Nanobody substitutions against a sigma factor-like helix-turn-helix DNA-binding protein

Target sequence: MLQIPLKSVTDKLKKEVIHIDNYKKTEYMLYNYKQFKVEIKNILLEIEDIENSYRGIGAMQYSDMPKAHNTNSAIEQEVEQKEKRIEHLNRLISKKENIIKRVDNALEALTDRERKIIELRYFNKIANNRVAEKLDLAEQTTSIMNRKIIDKLSTLMFF

Starting nanobody, numbered sequentially like the target: EVKLVESGGGLVQPGGSLRLSCAASGFRFRMFIVGWYRQTPGKQRDLVADIGLSGNTNYGDSVKGRFTISRDNTKNTVYLQMNSLKPEDTAVYYCAAEDIFGPGTTYWGQGTQVTVSS

In silico complex, binder last:
């Protein structure tokens, strides 16, 4: 009977979960690569809308408000809330931009054929059997190549 | 027509400072990662600094702490403040604009010479 220490079994299970997690994360990033580009464009448009509203409010408030004892705290709160929204939106852009750059950098390590597989399978979301047909490869060969490509990309994108 | 026009290069003594500017036109500047690369004869262009769409920055290891990149989206301009200059910083400095939304096109300026010598 094989006796394996409890800690050793737990460590082995953790390594398997980490490997699967990085593999799935890599696929997630590749599947959403084009969508992240679109999302950044839309976030930039929202930031522009907030900035235009902020500049318009600031200019109007300085020229139109009486200088009596009244505080500008309502205006200051609105400006502060908009600035915090912009900071949040910029953090989202930064995260998505980093993902796009990581994918782009990792793709440089691939052969032309490997990049074509990623393009068809993940960017264009074509099923593996159809990818195999387009490349004149057996389905099993394409599946093995795809798995090897994702393993390589995951080690380049997660370390 | 895409244009990137560098200015501010020149000759400076070690320990000195220079500020490079790159004025951009012909594209939506806000949609591009912009930055600076440098090249010495016989070597490939190396990243000096870039600044992303959200204002996030990256620096080459040899310039971190001495150089500061910034962008002004209202003036379509990217700047590189270079402090504590060393002879090893001598190079041609190129402005670059990277389109991450298309096929990965990078546009380059003509370059400006920076020479650091005593």
């Amino acid at each position: 009977m094989l006796q394996i220490p409890l800690k050793s079994v737990t460590d082995k299970l953790k390594k398997e979960v980490i490997h699967i997690d990085n593999y799935k994360k890599t696929e997630y990033m590749l599947y959403n690569y084009k969508q992240f580009k679109v999302e950044i464009k839309n976030i930039l448009l929202e930031i522009e809308d907030i900035e235009n509203s902020y500049r318009g409010i600031g200019a109007m408030q300085y020229s139109d408000m009486p200088k009596a004892h009244n505080t500008n705290s309502a205006i200051e709160q609105e400006v502060e809330q908009k600035e915090k929204r912009i900071e949040h939106l910029n953090r989202l852009i930064s995260k998505k931009e980093n993902i796009i750059k990581r994918v782009d950098n990792a793709l440089e390590a691939l052969t032309d054929r490997e990049r074509k597989i990623i393009e068809l399978r993940y960017f264009n979301k074509i099923a593996n059997n159809r990818v195999a047909e387009k490349l004149d490869l057996a389905e099993q060969t394409t599946s093995i190549m795809n798995r090897k490509i994702i393993d390589k990309l995951s080690t380049l994108m997660f370390f | 027509e895409v244009k990137l026009v560098e200015s501010g290069g020149g000759l400076v003594q070690p320990g000195g400072s220079l500020r490079l500017s790159c004025a951009a036109s012909g594209f939506r500047f806000r949609m591009f990662i912009v930055g600076w690369y440098r090249q010495t004869p016989g070597k490939q262009r190396d990243l000096v600094a870039d600044i992303g769409l959200s204002g996030n920055t990256n620096y080459g290891d040899s310039v971190k702490g001495r150089f500061t990149i910034s962008r002004d989206n209202t003036k379509n301009t990217v700047y590189l403040q270079m402090n504590s200059l060393k002879p090893e910083d001598t190079a041609v400095y190129y402005c670059a604009a990277e389109d991450i939304f298309g096929p990965g096109t990078t546009y380059w300026g003509q370059g400006t010479q920076v020479t650091v010598s005593s």

All structures and binding outcomes here are computed predictions, not measurements.

1. Would swapping the starting design, our first baseline, for the S54Q candidate improve the binder? Prediction: No, a setback. Binder S54, in CDR2, rests against target N90 and I93. With glutamine there is no reliable model of the complex, so crowding by the longer side chain is only an inference.

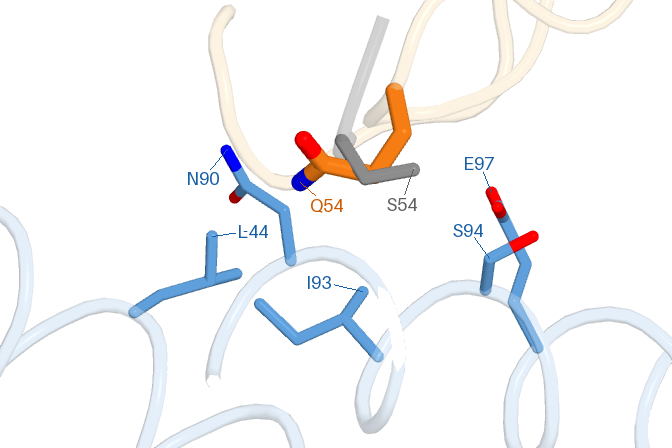
S54Q near target L44, N90, I93, S94 and E97, with the old side chain gray, the new one orange and target residues blue. Dashes in these pictures mark polar contacts in a single prediction; the text goes by what most predictions agree on, which may be fewer bonds.

2. What is the verdict on I100Y in the binder's CDR3? Prediction: Detrimental. The isoleucine touches the target's own I100 and makes a backbone hydrogen bond to target K37. The tyrosine candidate cannot be placed with confidence, perhaps because its ring is too bulky for this spot.

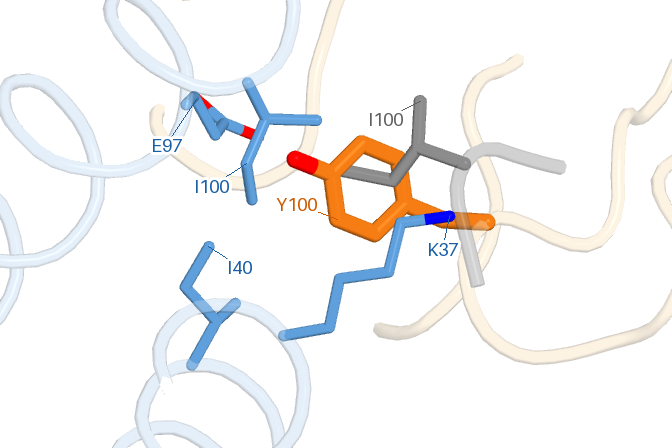
Binder I100Y with target K37, I40, E97 and I100.

3. Does the G52D candidate bind more tightly than the baseline? Prediction: No; modelled binding is weaker. G52 in CDR2 only grazes target E97. Aspartate leaves the binding mode uncertain, plausibly because it adds bulk and negative charge beside that glutamate.

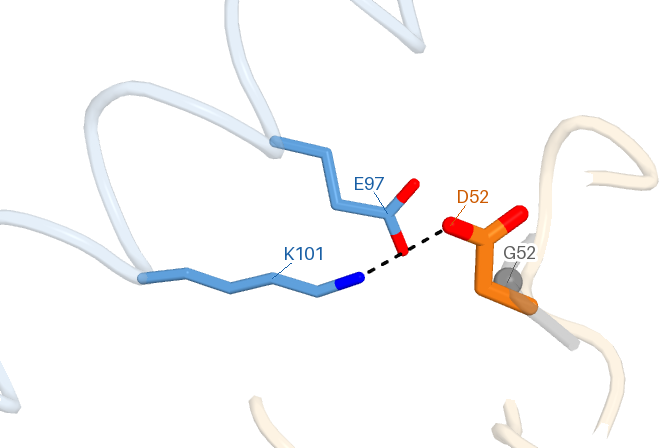
G52D with target E97 and K101.

4. Is F101Q a gain-of-affinity substitution? Prediction: No, computed affinity is about the same. F101 in CDR3 lies against target K37, I40 and K41. Glutamine keeps both lysine contacts and hydrogen-bonds to K37 but loses I40, a trade that appears to even out. The baseline keeps F101.

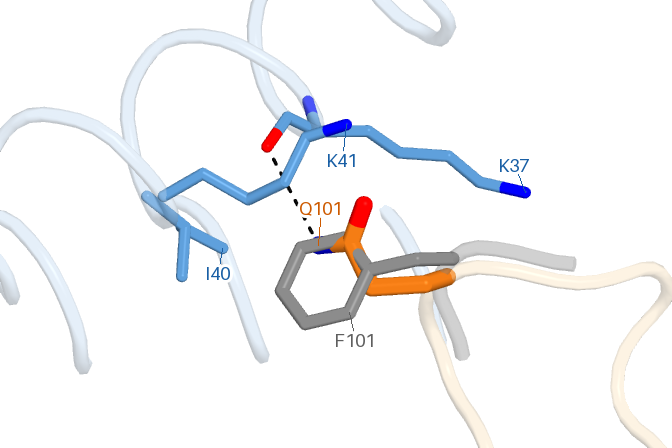
F101Q with target K37, I40 and K41.

5. Would replacing the baseline with the N58W candidate improve the binder? Prediction: No, a step back. N58 in CDR2 has no consistent contact with the target, and the tryptophan candidate yields no dependable complex. The contacts do not explain this loss.

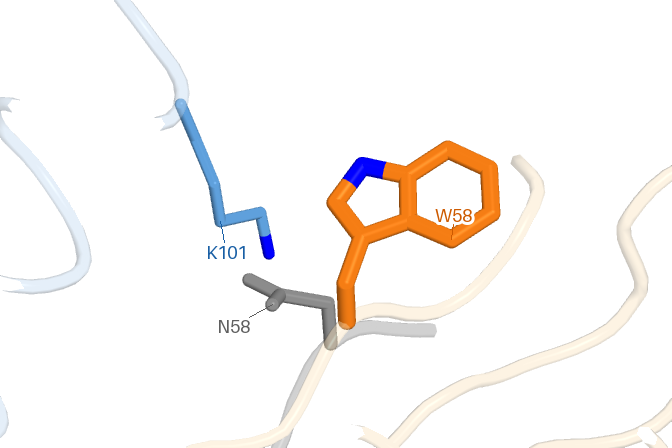
N58W with target K101.

6. Verdict on R30H? Prediction: Detrimental. R30 in CDR1 forms a salt bridge with target E51, whereas the histidine candidate has no clear placement. Shorter and mostly uncharged, histidine probably cannot sustain that pairing.

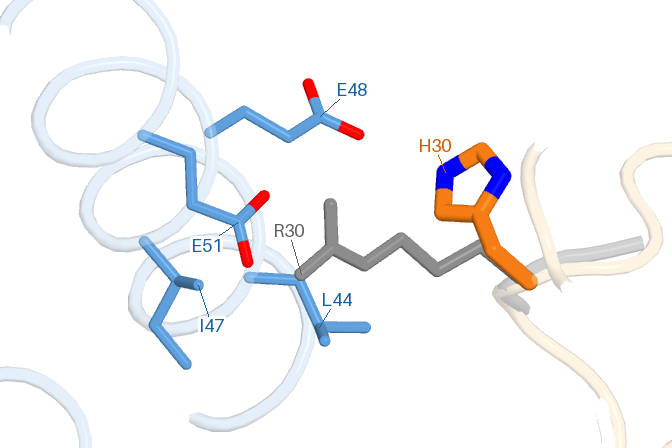
R30H, laid onto the baseline's pose, with target L44, I47, E48 and E51.

7. Does the S54T candidate hold the target more tightly than the baseline? Prediction: No; binding is expected to weaken. Serine's fit against target N90 and I93 gives way to an uncertain complex. Threonine adds just a methyl group, which suggests there is little spare room.

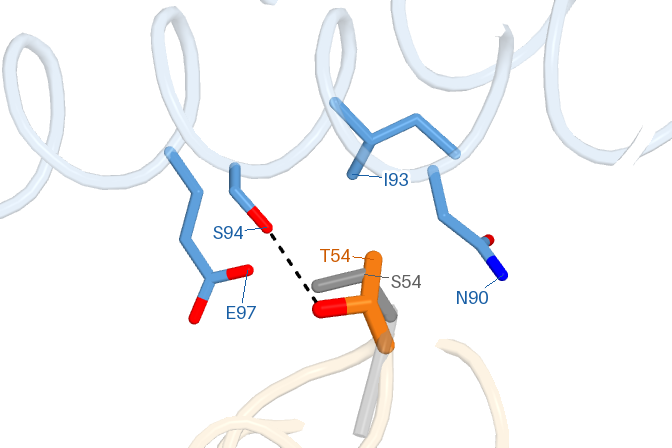
S54T with target N90, I93, S94 and E97.

8. Is F101E a gain-of-affinity substitution? Prediction: No, it reduces predicted affinity. Phenylalanine's neighbours, target K37 and K41, might seem to invite an acid, yet glutamate produces no trustworthy arrangement. Together with target I40, the lysines' hydrocarbon stems may form a surface that accepts neutral glutamine but disfavors a partly buried charge.

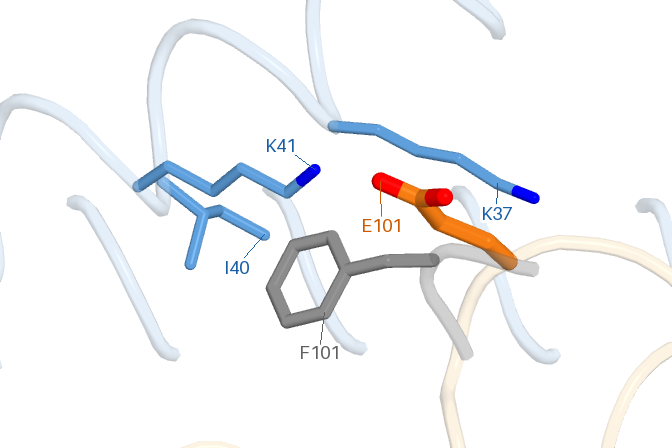
F101E, laid onto the baseline's pose, with target K37, I40 and K41.

9. Would trading the baseline for the R30N candidate be an improvement? Prediction: No, a setback. Arginine pairs with target E51, while asparagine leaves the binder's position in doubt. As with histidine, the likely cost is the loss of a long, positively charged side chain.

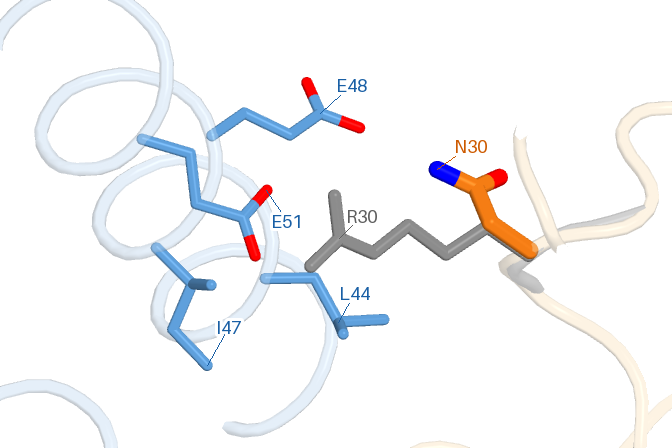
R30N, laid onto the baseline's pose, with target L44, I47, E48 and E51.

10. What is the verdict on S54H? Prediction: Detrimental. A ring replaces the small serine beside target N90 and I93, and no convincing complex emerges. This fits the crowding inferred for glutamine and threonine.

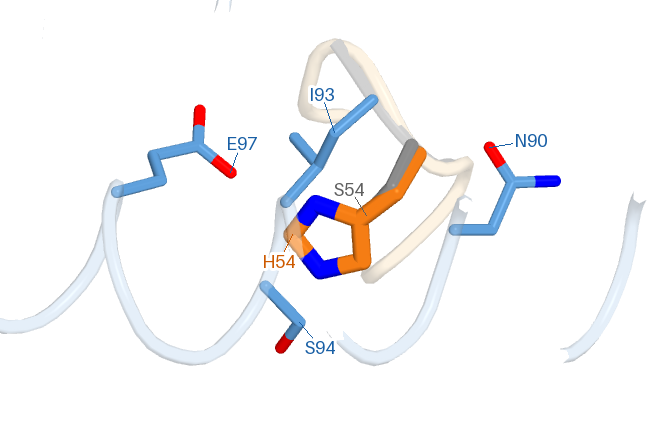
S54H with target N90, I93, S94 and E97.

11. Does the F101L candidate bind more tightly than the baseline? Prediction: Yes, modelled binding is far tighter. Leucine meets the same target residues as phenylalanine: K37, I40 and K41. Elsewhere, binder L53 gains packing against target E97 and binder I100 against target K101, while binder M31 loses target K41. A smaller side chain that remains hydrophobic may let the loops seat better. This candidate becomes the baseline.

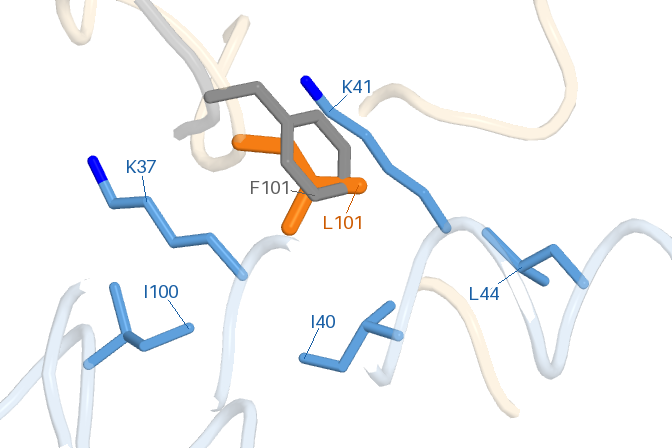
F101L with target K37, I40, K41, L44 and I100.

12. Is S54G a gain-of-affinity substitution? Prediction: Yes, computed affinity improves. In the current baseline, serine presses against target N90, I93 and S94; glycine only brushes these and E97. Binder M31 regains target K41, and binder L53 loses its packing with target E97. Removing the side chain may relieve crowding or let the loop bend more easily. S54G joins F101L in the baseline.

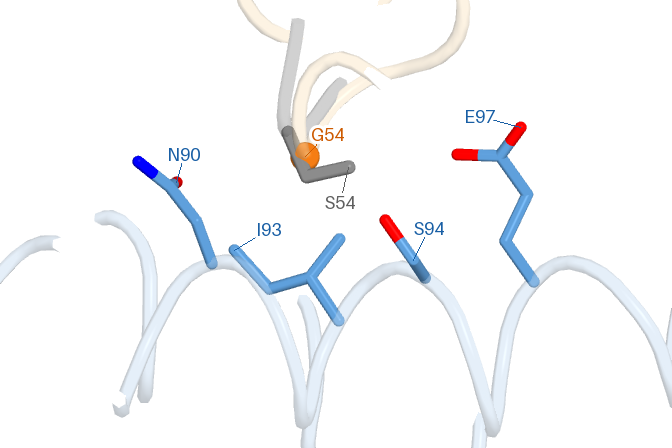
S54G with target N90, I93, S94 and E97.

13. Would swapping this baseline for the G54H candidate improve the binder? Prediction: No, a large setback. Histidine makes more contact than glycine, leaning on target N90 and S94 and hydrogen-bonding to E97. Packing against that glutamate also shifts from binder I33 to L53. Bulk here seems to disturb the surrounding fit by more than the new contacts repay, so glycine stays.

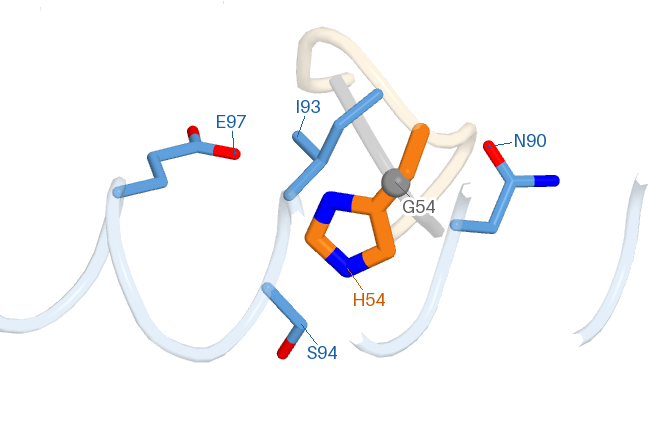
G54H with target N90, I93, S94 and E97.

14. Verdict on E98Y? Prediction: Beneficial. E98 in CDR3 forms a salt bridge with target K101 but also sits near the negative charge of target D104. Tyrosine gives up the bridge and hydrogen-bonds to D104, while binder I100 gains contact with target E97. Replacing repulsion with a hydrogen bond probably outweighs the lost bridge. E98Y is carried forward.

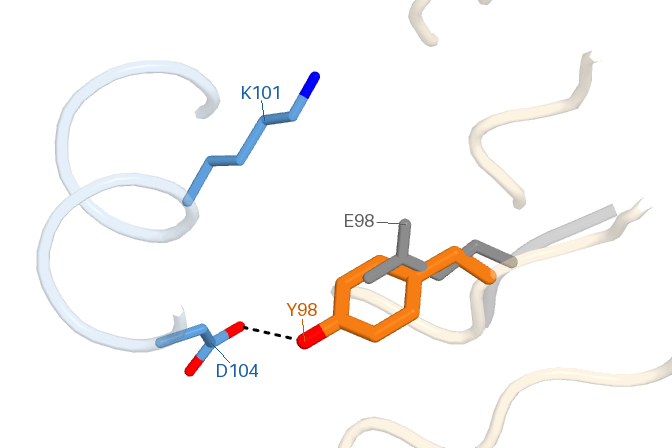
E98Y with target K101 and D104.

15. Does the R28S candidate bind more tightly than the baseline? Prediction: No, expected binding is essentially unchanged. R28 in CDR1 makes a salt bridge with target E48, and serine makes no lasting contact. The bridge apparently adds little, though the baseline retains R28.

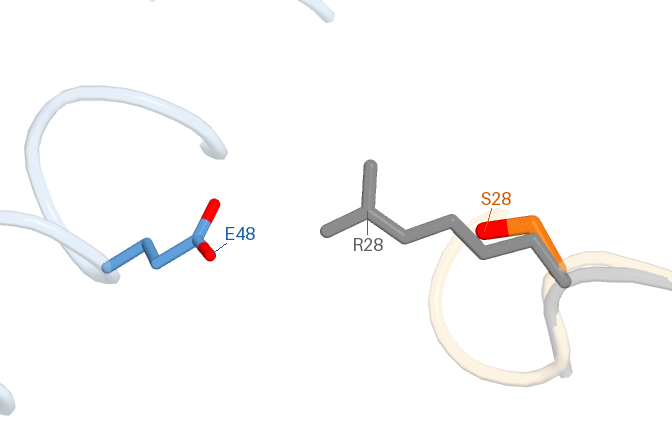
R28S with target E48.

16. Is R28V a gain-of-affinity substitution? Prediction: No, modelled affinity stays about level. Valine also forfeits the bridge to target E48 without finding a stable partner, and binder R30 loses its contact with target L44. This again suggests a tolerant position. The baseline is unchanged.

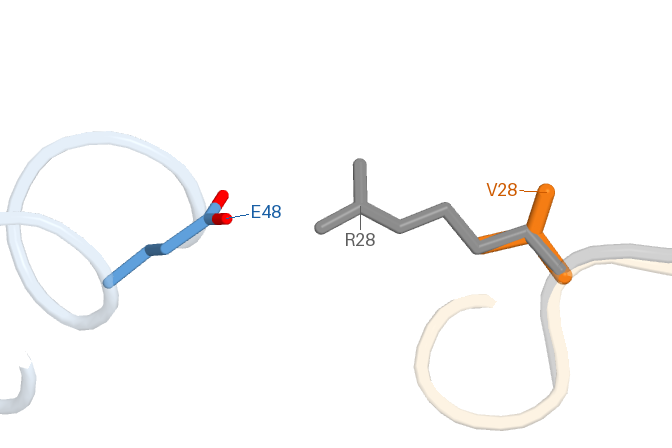
R28V with target E48.

17. Would exchanging the baseline for the N56K candidate improve the binder? Prediction: No, it is a lateral change. N56 in CDR2 touches target S94 and hydrogen-bonds to both S94 and E97. Lysine keeps only the packing against S94. Either those bonds are worth little or a positive charge near E97 compensates. N56 is retained.

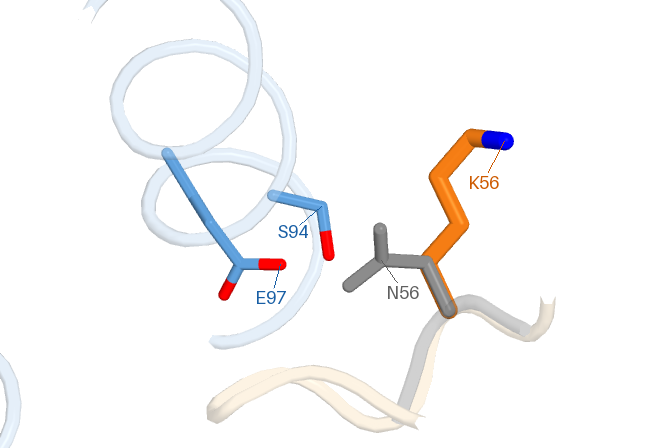
N56K with target S94 and E97.

The best design overall combines S54G, E98Y and F101L. Its interface is modelled with confidence, and it is predicted to be far better than the start.

Final sequence: EVKLVESGGGLVQPGGSLRLSCAASGFRFRMFIVGWYRQTPGKQRDLVADIGLGGNTNYGDSVKGRFTISRDNTKNTVYLQMNSLKPEDTAVYYCAAYDILGPGTTYWGQGTQVTVSS

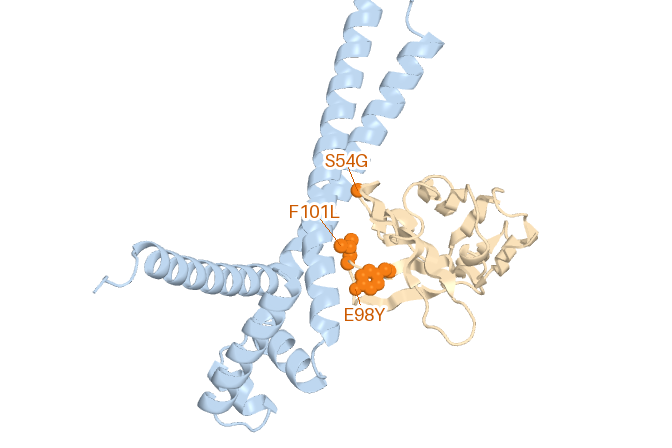
The final complex, with the target pale blue, the binder pale orange and the S54G, E98Y and F101L sites as orange spheres.

What does this target want from a binder? The predictions favor compact hydrophobic side chains in CDR3 against its helices: binder L101 on target K37, I40 and K41, and binder I100 on target E97, I100 and K101. They also favor tyrosine over glutamate at binder position 98, facing target D104, and arginine at position 30 to pair with target E51. In CDR2 they favor minimal bulk, with glycine at 52 and 54.

Binder D50 bridges to target K101, and binder M31, I33 and L53 also make contact, but no substitution tests their importance. Binder positions 28 and 56 tolerate the replacements tried despite losing polar contacts.

The predictions disfavor larger side chains at binder position 54, an acid at 52 or 101, histidine or asparagine at 30, tyrosine at 100 and tryptophan at 58. On this surface, a comfortable fit appears to matter more than extra contacts.